A tryptophan in the acidic loop near the end of the chain is the most distinctive residue of this binding site, which also takes in neighboring helices rich in aromatic side chains. The target is a DUF7344 domain-containing protein from Haloarculaceae, and the binder is a nanobody.

Target sequence: MSPASDGGSDTSLSREEMYSLLASRWRRYTLYCLFVYTTPVSLATVADTVAEFEHGVPAETIPDERLTVYMRLYHTHVPKLASAGVVDYDQSEDTLSPDTGLAQLEPYLRADALDDLDDHGSWPIER

Starting nanobody: QVQLVESGGGLVQAGGSLRLSCAASGYTFIIRSMGWFRQAPGKEREGVAAMRSKDGSTLYADSVKGRFTISRDKGKNTVYLQMDSLKPEDTATYYCAARSLPASISSWDHWGQGTQVTVSS

A model of the two together, with the target as the first chain:
């Protein structure tokens, strides 16, 4: 057990750590949000987006599911990503931003993105 | 983020043709669909054509079927709108748009600044 005098760690992730972080669909969807939205982005916005990716319907039509997503992001996924140095979570604002470790995951996210972000149902071209 | 830049607009006589281009840059891997919308003065913006990134499938507004064709380059970061048999009612500002999010937050969440197409009689 090393003494943590400065608390900082290298942003280099082992292969095992990268696979562990990317094993969850909801962690991958959370990371995609950081490429889509201007950051800092609220955790509530990320949770809405993740719930819609997961369920293929607007978040306002699935309030129980979006609450479940938010609670899991808040209690499990965000802490795991933050402790690995991949995201920066601002507790006081309830917002996420990229941290220095995200760059290591980006090539893997690029490889899977089309399958992860596929549309559900029809896609109208009206407003 | 993603940036979209349109080009190819201009003035053309009825019956003529134009080809619009839309180049996407930035984190383009998050784009699920790209498409074209148009807005004439005093009218609501309307969808014209769209293409799904995954399989290249297309969708067209009824008013342009058979006259307009959406396509893309091999890199999939540029889409085109070939507009043939143009009519004065096609006169509008044409916008490129991208869809990177589920519909309930935003159906189309990235937009270009628009390019003017004017079809004279």
């Amino acid at each position: 057990m090393s003494p943590a005098s400065d608390g900082g760690s290298d942003t280099s992730l082992s292969r095992e750590e990268m696979y562990s972080l990317l094993a969850s669909r909801w962690r991958r969807y959370t990371l995609y949000c950081l490429f889509v939205y201007t950051t800092p982005v609220s955790l509530a916005t990320v949770a809405d987006t993740v719930a819609e990716f997961e369920h293929g319907v607007p978040a306002e039509t699935i309030p129980d599911e979006r609450l479940t997503v938010y609670m899991r992001l808040y209690h499990t996924h965000v802490p795991k990503l933050a402790s690995a140095g991949v995201v920066d979570y601002d507790q006081s604002e309830d917002t996420l931003s990229p941290d220095t470790g995200l760059a290591q995951l980006e090539p893997y996210l690029r490889a899977d993105a089309l399958d992860d972000l596929d549309d559900h149902g029809s896609w109208p071209i009206e407003r | 983020q993603v940036q979209l830049v349109e080009s190819g607009g201009g003035l053309v006589q009825a019956g003529g043709s134009l080809r619009l281009s839309c180049a996407a840059s930035g984190y383009t891997f998050i784009i699920r669909s790209m498409g074209w919308f148009r807005q004439a003065p005093g009218k609501e913006r309307e969808g014209v054509a769209a293409m799904r990134s995954k399989d290249g499938s297309t969708l067209y507004a009824d008013s342009v079927k058979g006259r307009f064709t959406i396509s893309r380059d091999k890199g999939k970061n540029t889409v085109y709108l070939q507009m043939d048999s143009l009519k004065p009612e096609d006169t509008a500002t044409y916008y490129c748009a991208a869809r990177s999010l589920p519909a309930s937050i935003s159906s189309w969440d990235h937009w270009g600044q628009g390019t003017q197409v004017t079809v004279s009689s």

Every structure and every effect on binding described here is a computed prediction, not a measurement. Numbering runs sequentially along each chain and follows no antibody scheme.

At the start, the binder's CDR2 covers that tryptophan, Trp123, and forms salt bridges with the target's Asp115 and Asp118. CDR1 lies against the helices and reaches the target's Asp119, while CDR3 meets its Val36, Tyr37 and Phe53. Each trial is compared with the reference, the best design so far.

## Trial 1: CDR2 and CDR3

With R52I and S107T, predicted affinity is essentially unchanged, and the starting design remains the reference. The binder's Ile52 still rests on the target's Trp123 but cannot form arginine's salt bridge to Asp118. Position 107 loses a faint contact with the target's Arg127. The salt bridge appears dispensable here, although the paired substitutions could mask each other.

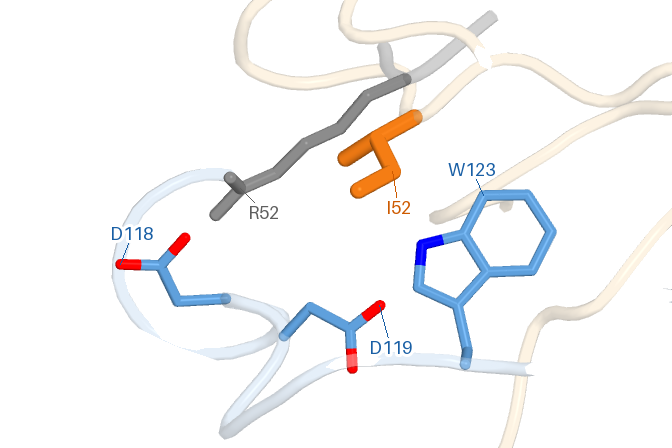
R52I near the target's Asp118, Asp119 and Trp123, with the old side chain in gray, the new one in orange and target residues in blue. In every panel, a dashed line is a polar contact in that particular model; the discussion ignores those that don't recur across predictions.

## Trial 2: CDR3 positions 101 and 108

L101I with W108M gives a better predicted binder, which becomes the reference. Ile101 keeps leucine's contacts with the target's Val36 and Tyr37 and adds Thr49. Where the binder's Trp108 only grazed the target's Pro124, the flexible Met108 settles against both Pro124 and Trp123. Either improvement in fit could account for the gain.

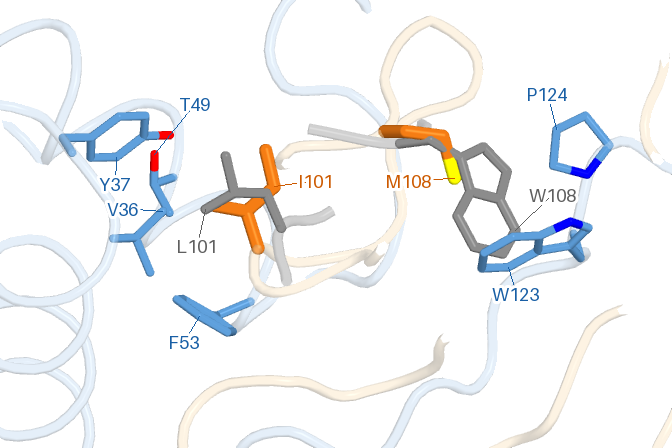
L101I and W108M with the target's Val36, Tyr37, Thr49, Trp123 and Pro124.

## Trial 3: CDR3 positions 101 and 102

Predicted affinity falls sharply with I101Y and P102F, and neither is kept. In the reference, the binder's Ile101 and Pro102 together cover the target's Val36, Tyr37, Thr49, Glu52 and Phe53. The variant cannot be placed reliably on the target. Two adjacent aromatic rings may be too bulky for this surface.

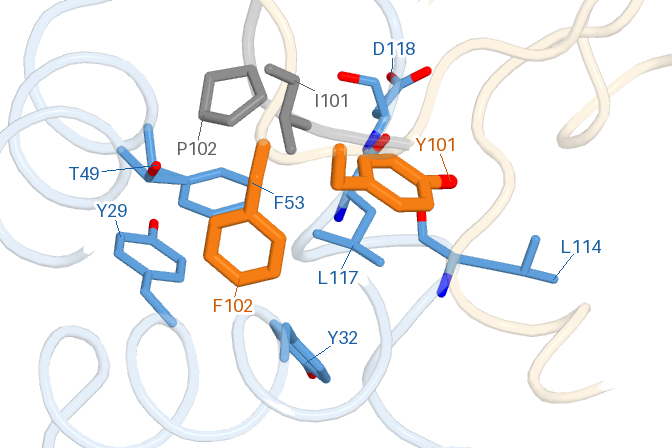
I101Y and P102F laid onto the earlier pose, near the target's Tyr29, Tyr32, Thr49 and Phe53.

## Trial 4: CDR1 and CDR3

G35R with S100I is computed to be unfavorable, so the reference stands. Both binder positions are marginal before and after, with 35 brushing the target's Trp123 and 100 its Val36. The pose shifts, however, and the binder's Ser33 and Phe37 lose contact with Trp123. The larger side chains may displace their neighbors while adding little themselves.

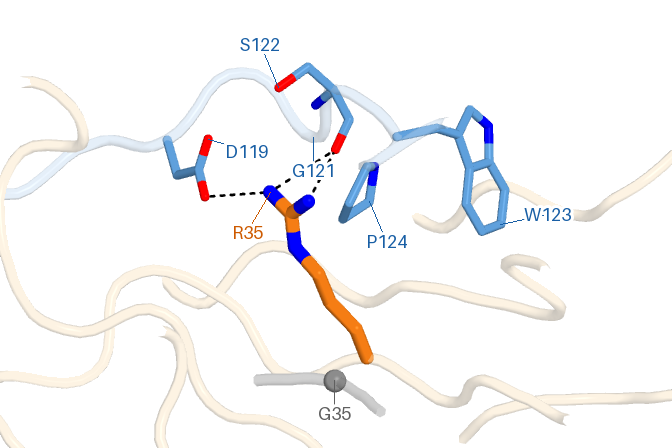
G35R beside the target's Asp119, Trp123 and Pro124.

## Trial 5: CDR2 and CDR3

L59Y and P102R produce a much better predicted binder and are both carried forward. The binder's Leu59 reached only the target's Ile125, whereas Tyr59 also lays its ring against Trp123. Arg102 trades proline's contacts with the target's Thr49, Glu52 and Phe53 for Val36 and Tyr37. Elsewhere, the binder's Arg32 gains Phe53, and its Arg52 gains Asp119 and Trp123. Fuller coverage of the tryptophan is a plausible benefit, but the credit cannot be divided between the substitutions.

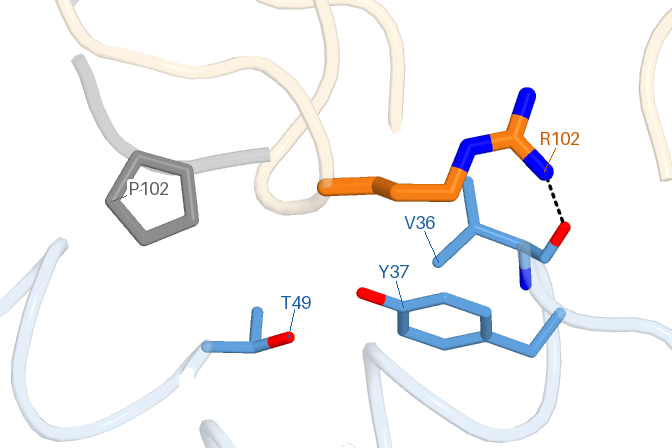
P102R near the target's Val36, Tyr37 and Thr49, with the old binder laid onto the new pose.

## Trial 6: CDR1 position 32

R32E makes predicted affinity drop steeply and is discarded. The binder's Arg32 lay against the target's Phe53 and Leu117, hydrogen-bonded to the backbone of Leu117 and Asp118, and formed a salt bridge with Asp119. Glu32 manages only glancing contact with the target's Leu114 and Asp119. A carboxylate is probably repelled by this acidic loop and poorly suited to the nonpolar residues beside it.

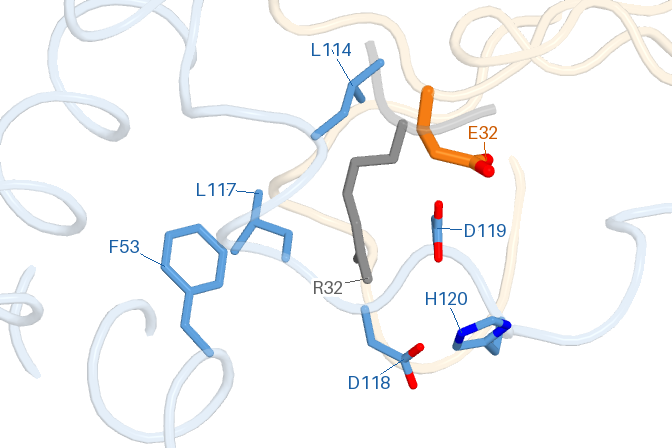
R32E among the target's Phe53, Leu114, Leu117, Asp118 and Asp119.

## Trial 7: CDR3 positions 100 and 102

S100A with R102D is computed to be strongly unfavorable, leaving the reference in place. Ala100 loses serine's contact with the target's Val36, and Asp102 hardly reaches Val36 and loses Tyr37. The pose moves, breaking the hydrogen bonds from the binder's Gln1 to the target's Phe35 and Thr38. A short acidic side chain may be unable to replace arginine's long stem, though S100A could also contribute.

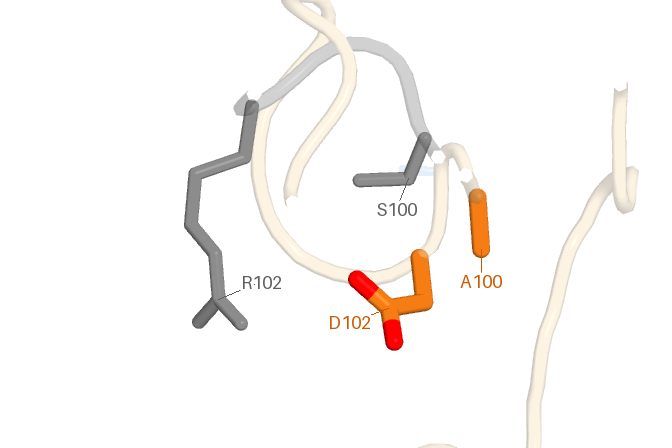
R102D and S100A with the old binder laid onto the new pose and no target residue close enough to be drawn.

## Trial 8: CDR1 and CDR3

The variant with R32H and R102Y is a far poorer predicted binder and is not kept. It yields no dependable pose. Both binder arginines made substantial contacts, Arg32 around the target's Asp119 and Arg102 at its Val36 and Tyr37. Rigid rings may fit poorly where flexible chains lay, but either substitution could be responsible.

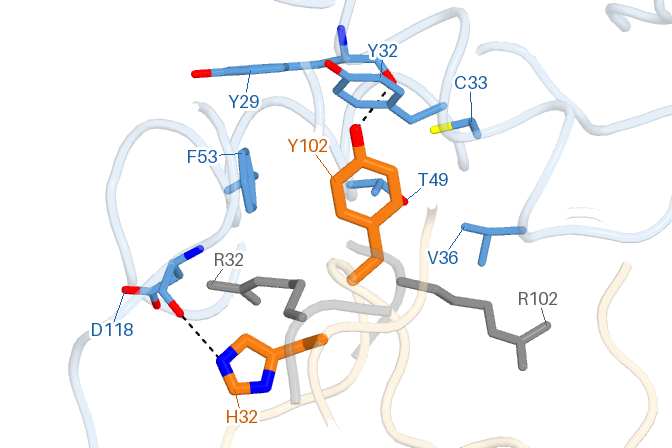
R32H and R102Y near the target's Tyr32, Val36, Thr49, Phe53 and Asp118.

## Trial 9: CDR2 positions 52 and 59

Predicted affinity falls with R52G and Y59F, and the reference holds. By now the binder's Arg52 hydrogen-bonds to the backbone of the target's Asp119 and Gly121 and leans on Trp123. Glycine leaves only a trace of the tryptophan contact. Phe59 keeps Trp123 but loses the target's Ile125. Since isoleucine at 52 was tolerated earlier, lost bulk may matter more than lost charge, though neither trial isolates this position.

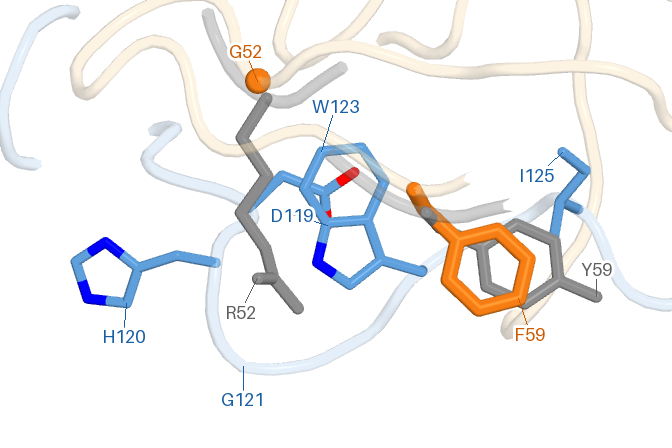
R52G and Y59F with the target's Asp119, Gly121, Trp123 and Ile125.

## Trial 10: CDR1 and CDR3

I30E with S106A is computed to be highly unfavorable and is set aside. No trustworthy complex emerges. In the reference, the binder's Ile30 touches the target's Val36, while its Ser106 only skims Pro124, Ile125 and Glu126. Placing a charge against valine is a likely cost, but it is not tested alone.

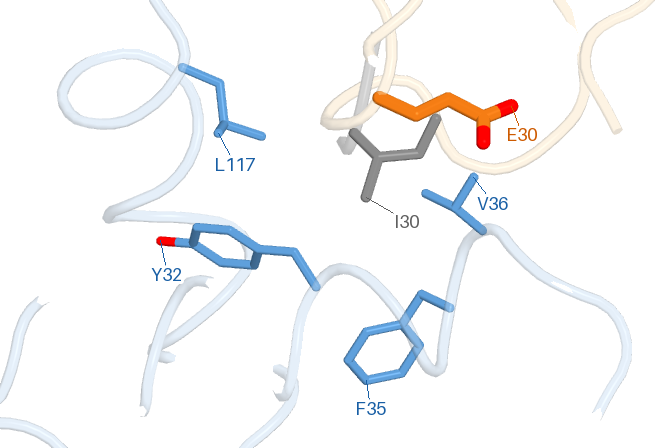
I30E near the target's Tyr32, Phe35, Val36 and Leu117.

## Trial 11: CDR3 position 101

I101D alone gives a much poorer predicted binder, so isoleucine stays. In the current reference, Ile101 nestles among the target's Tyr29, Tyr32, Thr49, Phe53 and Leu117. Asp101 leaves all of them and touches only Val36. This largely nonpolar pocket presumably cannot repay the cost of stripping water from a carboxylate.

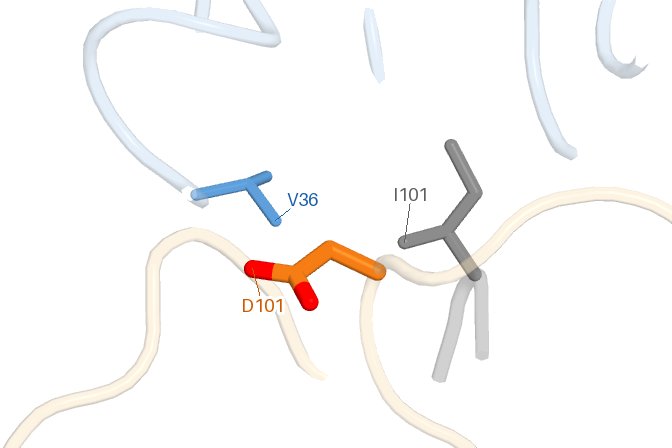
I101D beside the target's Val36, with the old binder laid onto the new pose.

## Trial 12: CDR3 positions 106 and 108

With S106A and M108G, predicted affinity falls a long way, and neither is retained. Ala106 loses serine's light contacts with the target's tail. Gly108 gives up methionine's contact with the target's Pro124 and just brushes His120, and the pose shifts. Glycine may both remove packing and loosen CDR3. However, S106A also appeared in trial 10 and cannot be cleared of blame.

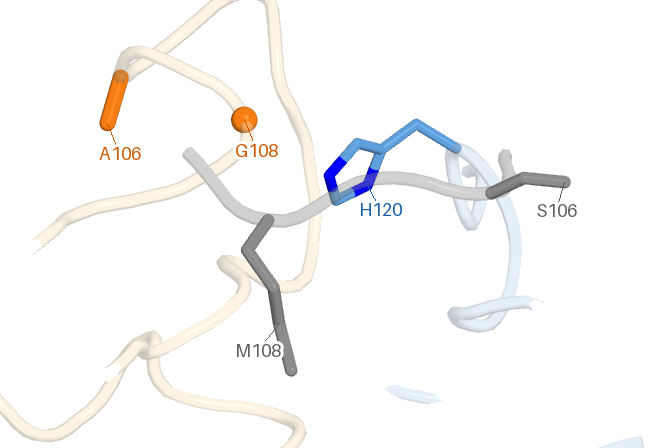
M108G and S106A with the target's His120, the old binder laid onto the new pose.

## Trial 13: CDR1 position 29

F29Y is computed to be strongly unfavorable and is dropped. The binder's Phe29 sits among the target's Tyr32, Phe35, Leu109, Arg110 and Ala113. Tyrosine gains a hydrogen bond to the target's Glu106 but loses Tyr32, Leu109 and Ala113. The hydroxyl seems to draw the ring out of a snug pocket, a loss the new bond does not offset.

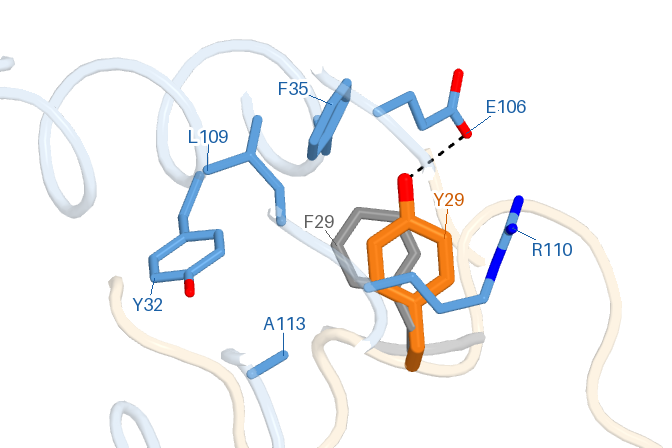
F29Y among the target's Tyr32, Phe35, Glu106, Leu109, Arg110 and Ala113.

## Trial 14: CDR1 position 27

Y27D is a far poorer predicted binder, and the reference is unchanged. The binder's Tyr27 lay against the target's Phe35 and Glu106. Asp27 keeps Phe35 and forms a salt bridge with Arg110, but the binder's nearby Phe29 loses the target's Tyr32 and Leu109. The ring at 27 may help seat CDR1 in a way the salt bridge cannot.

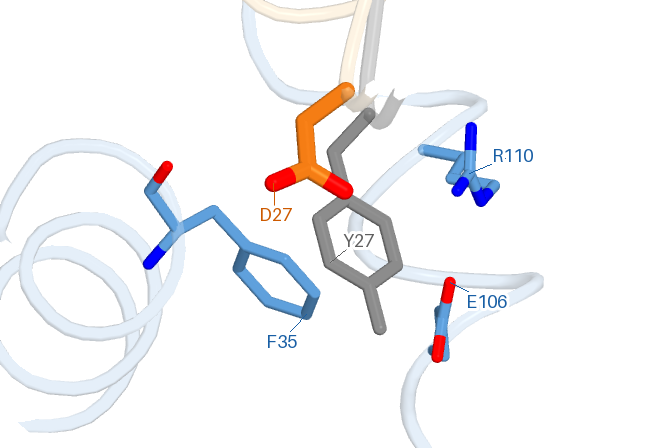
Y27D with the target's Phe35, Glu106 and Arg110.

## Trial 15: CDR1 position 32

Predicted affinity rises with R32M, which becomes the reference. Methionine keeps arginine's packing against the target's Phe53, Leu117 and Asp119, while giving up the salt bridge and backbone hydrogen bonds. The binder's Ile105, Ser106 and Met108 gain backbone hydrogen bonds with the target's Glu126 and Arg127, a distant change the local contacts do not explain. Taken with trial 6, this suggests that position 32 needs a long nonpolar stem more than a positive charge.

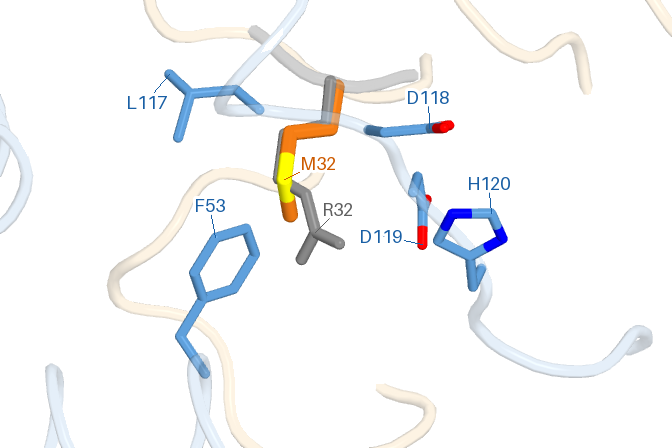
R32M beside the target's Phe53, Leu117, Asp118 and Asp119.

## Trial 16: CDR1 and CDR3

I30Y with R102Y is computed to be very unfavorable and is rejected. The variant has no reliable placement. The binder's Ile30 and Arg102 both contacted the target's Val36, with Arg102 also bonding to its backbone and touching Tyr37. Two tyrosines may crowd this spot. Every variant with an aromatic ring at 102 has fared badly, though always alongside another substitution.

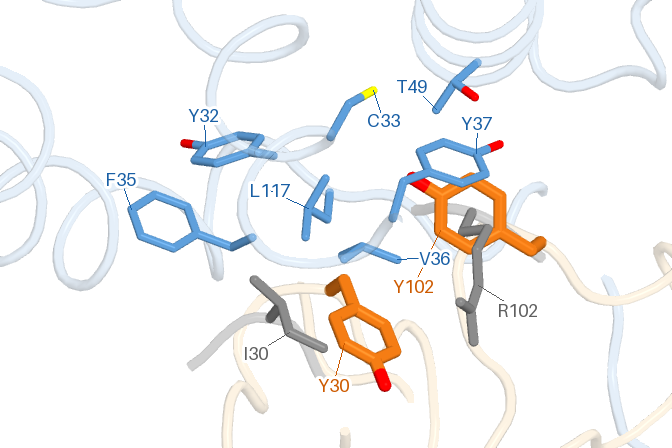
I30Y and R102Y around the target's Phe35, Val36 and Tyr37.

## The final design

The best design overall comes from trial 15. It carries R32M, L59Y, L101I, P102R and W108M, has a confidently modeled interface, and is a much better predicted binder than the start.

Final nanobody: QVQLVESGGGLVQAGGSLRLSCAASGYTFIIMSMGWFRQAPGKEREGVAAMRSKDGSTYYADSVKGRFTISRDKGKNTVYLQMDSLKPEDTATYYCAARSIRASISSMDHWGQGTQVTVSS

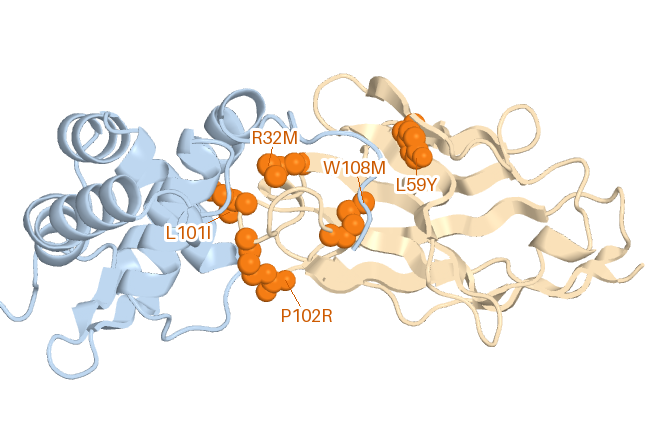
The final complex, with the target in pale blue, the binder in pale orange and side chains that differ from the start as orange spheres.

On the target's helices, the predictions favor close nonpolar packing. Single substitutions support Tyr27 and Phe29 of the binder around the target's Phe35, and Ile101 and Met32 against its Phe53 and Leu117. Paired substitutions suggest keeping the binder's Ile30 and Arg102 at the target's Val36.

Along the target's tail, they favor covering Trp123 with the binder's Tyr59 and a sizable side chain at 52, with Met108 beside Ile125 and the CDR3 backbone bonded to Glu126 and Arg127. The binder's Lys54 and Arg99 meet the loop's aspartates in the final model, though neither was varied.

The predictions argue against acidic side chains at binder positions 27, 32 and 101, and against a hydroxyl on the ring at 29. Less certainly, they disfavor acids or aromatic rings at 30 and 102, a ring at 101, and glycine at 52 or 108. Above all, they favor preserving a good nonpolar fit over trading it for a new hydrogen bond or salt bridge.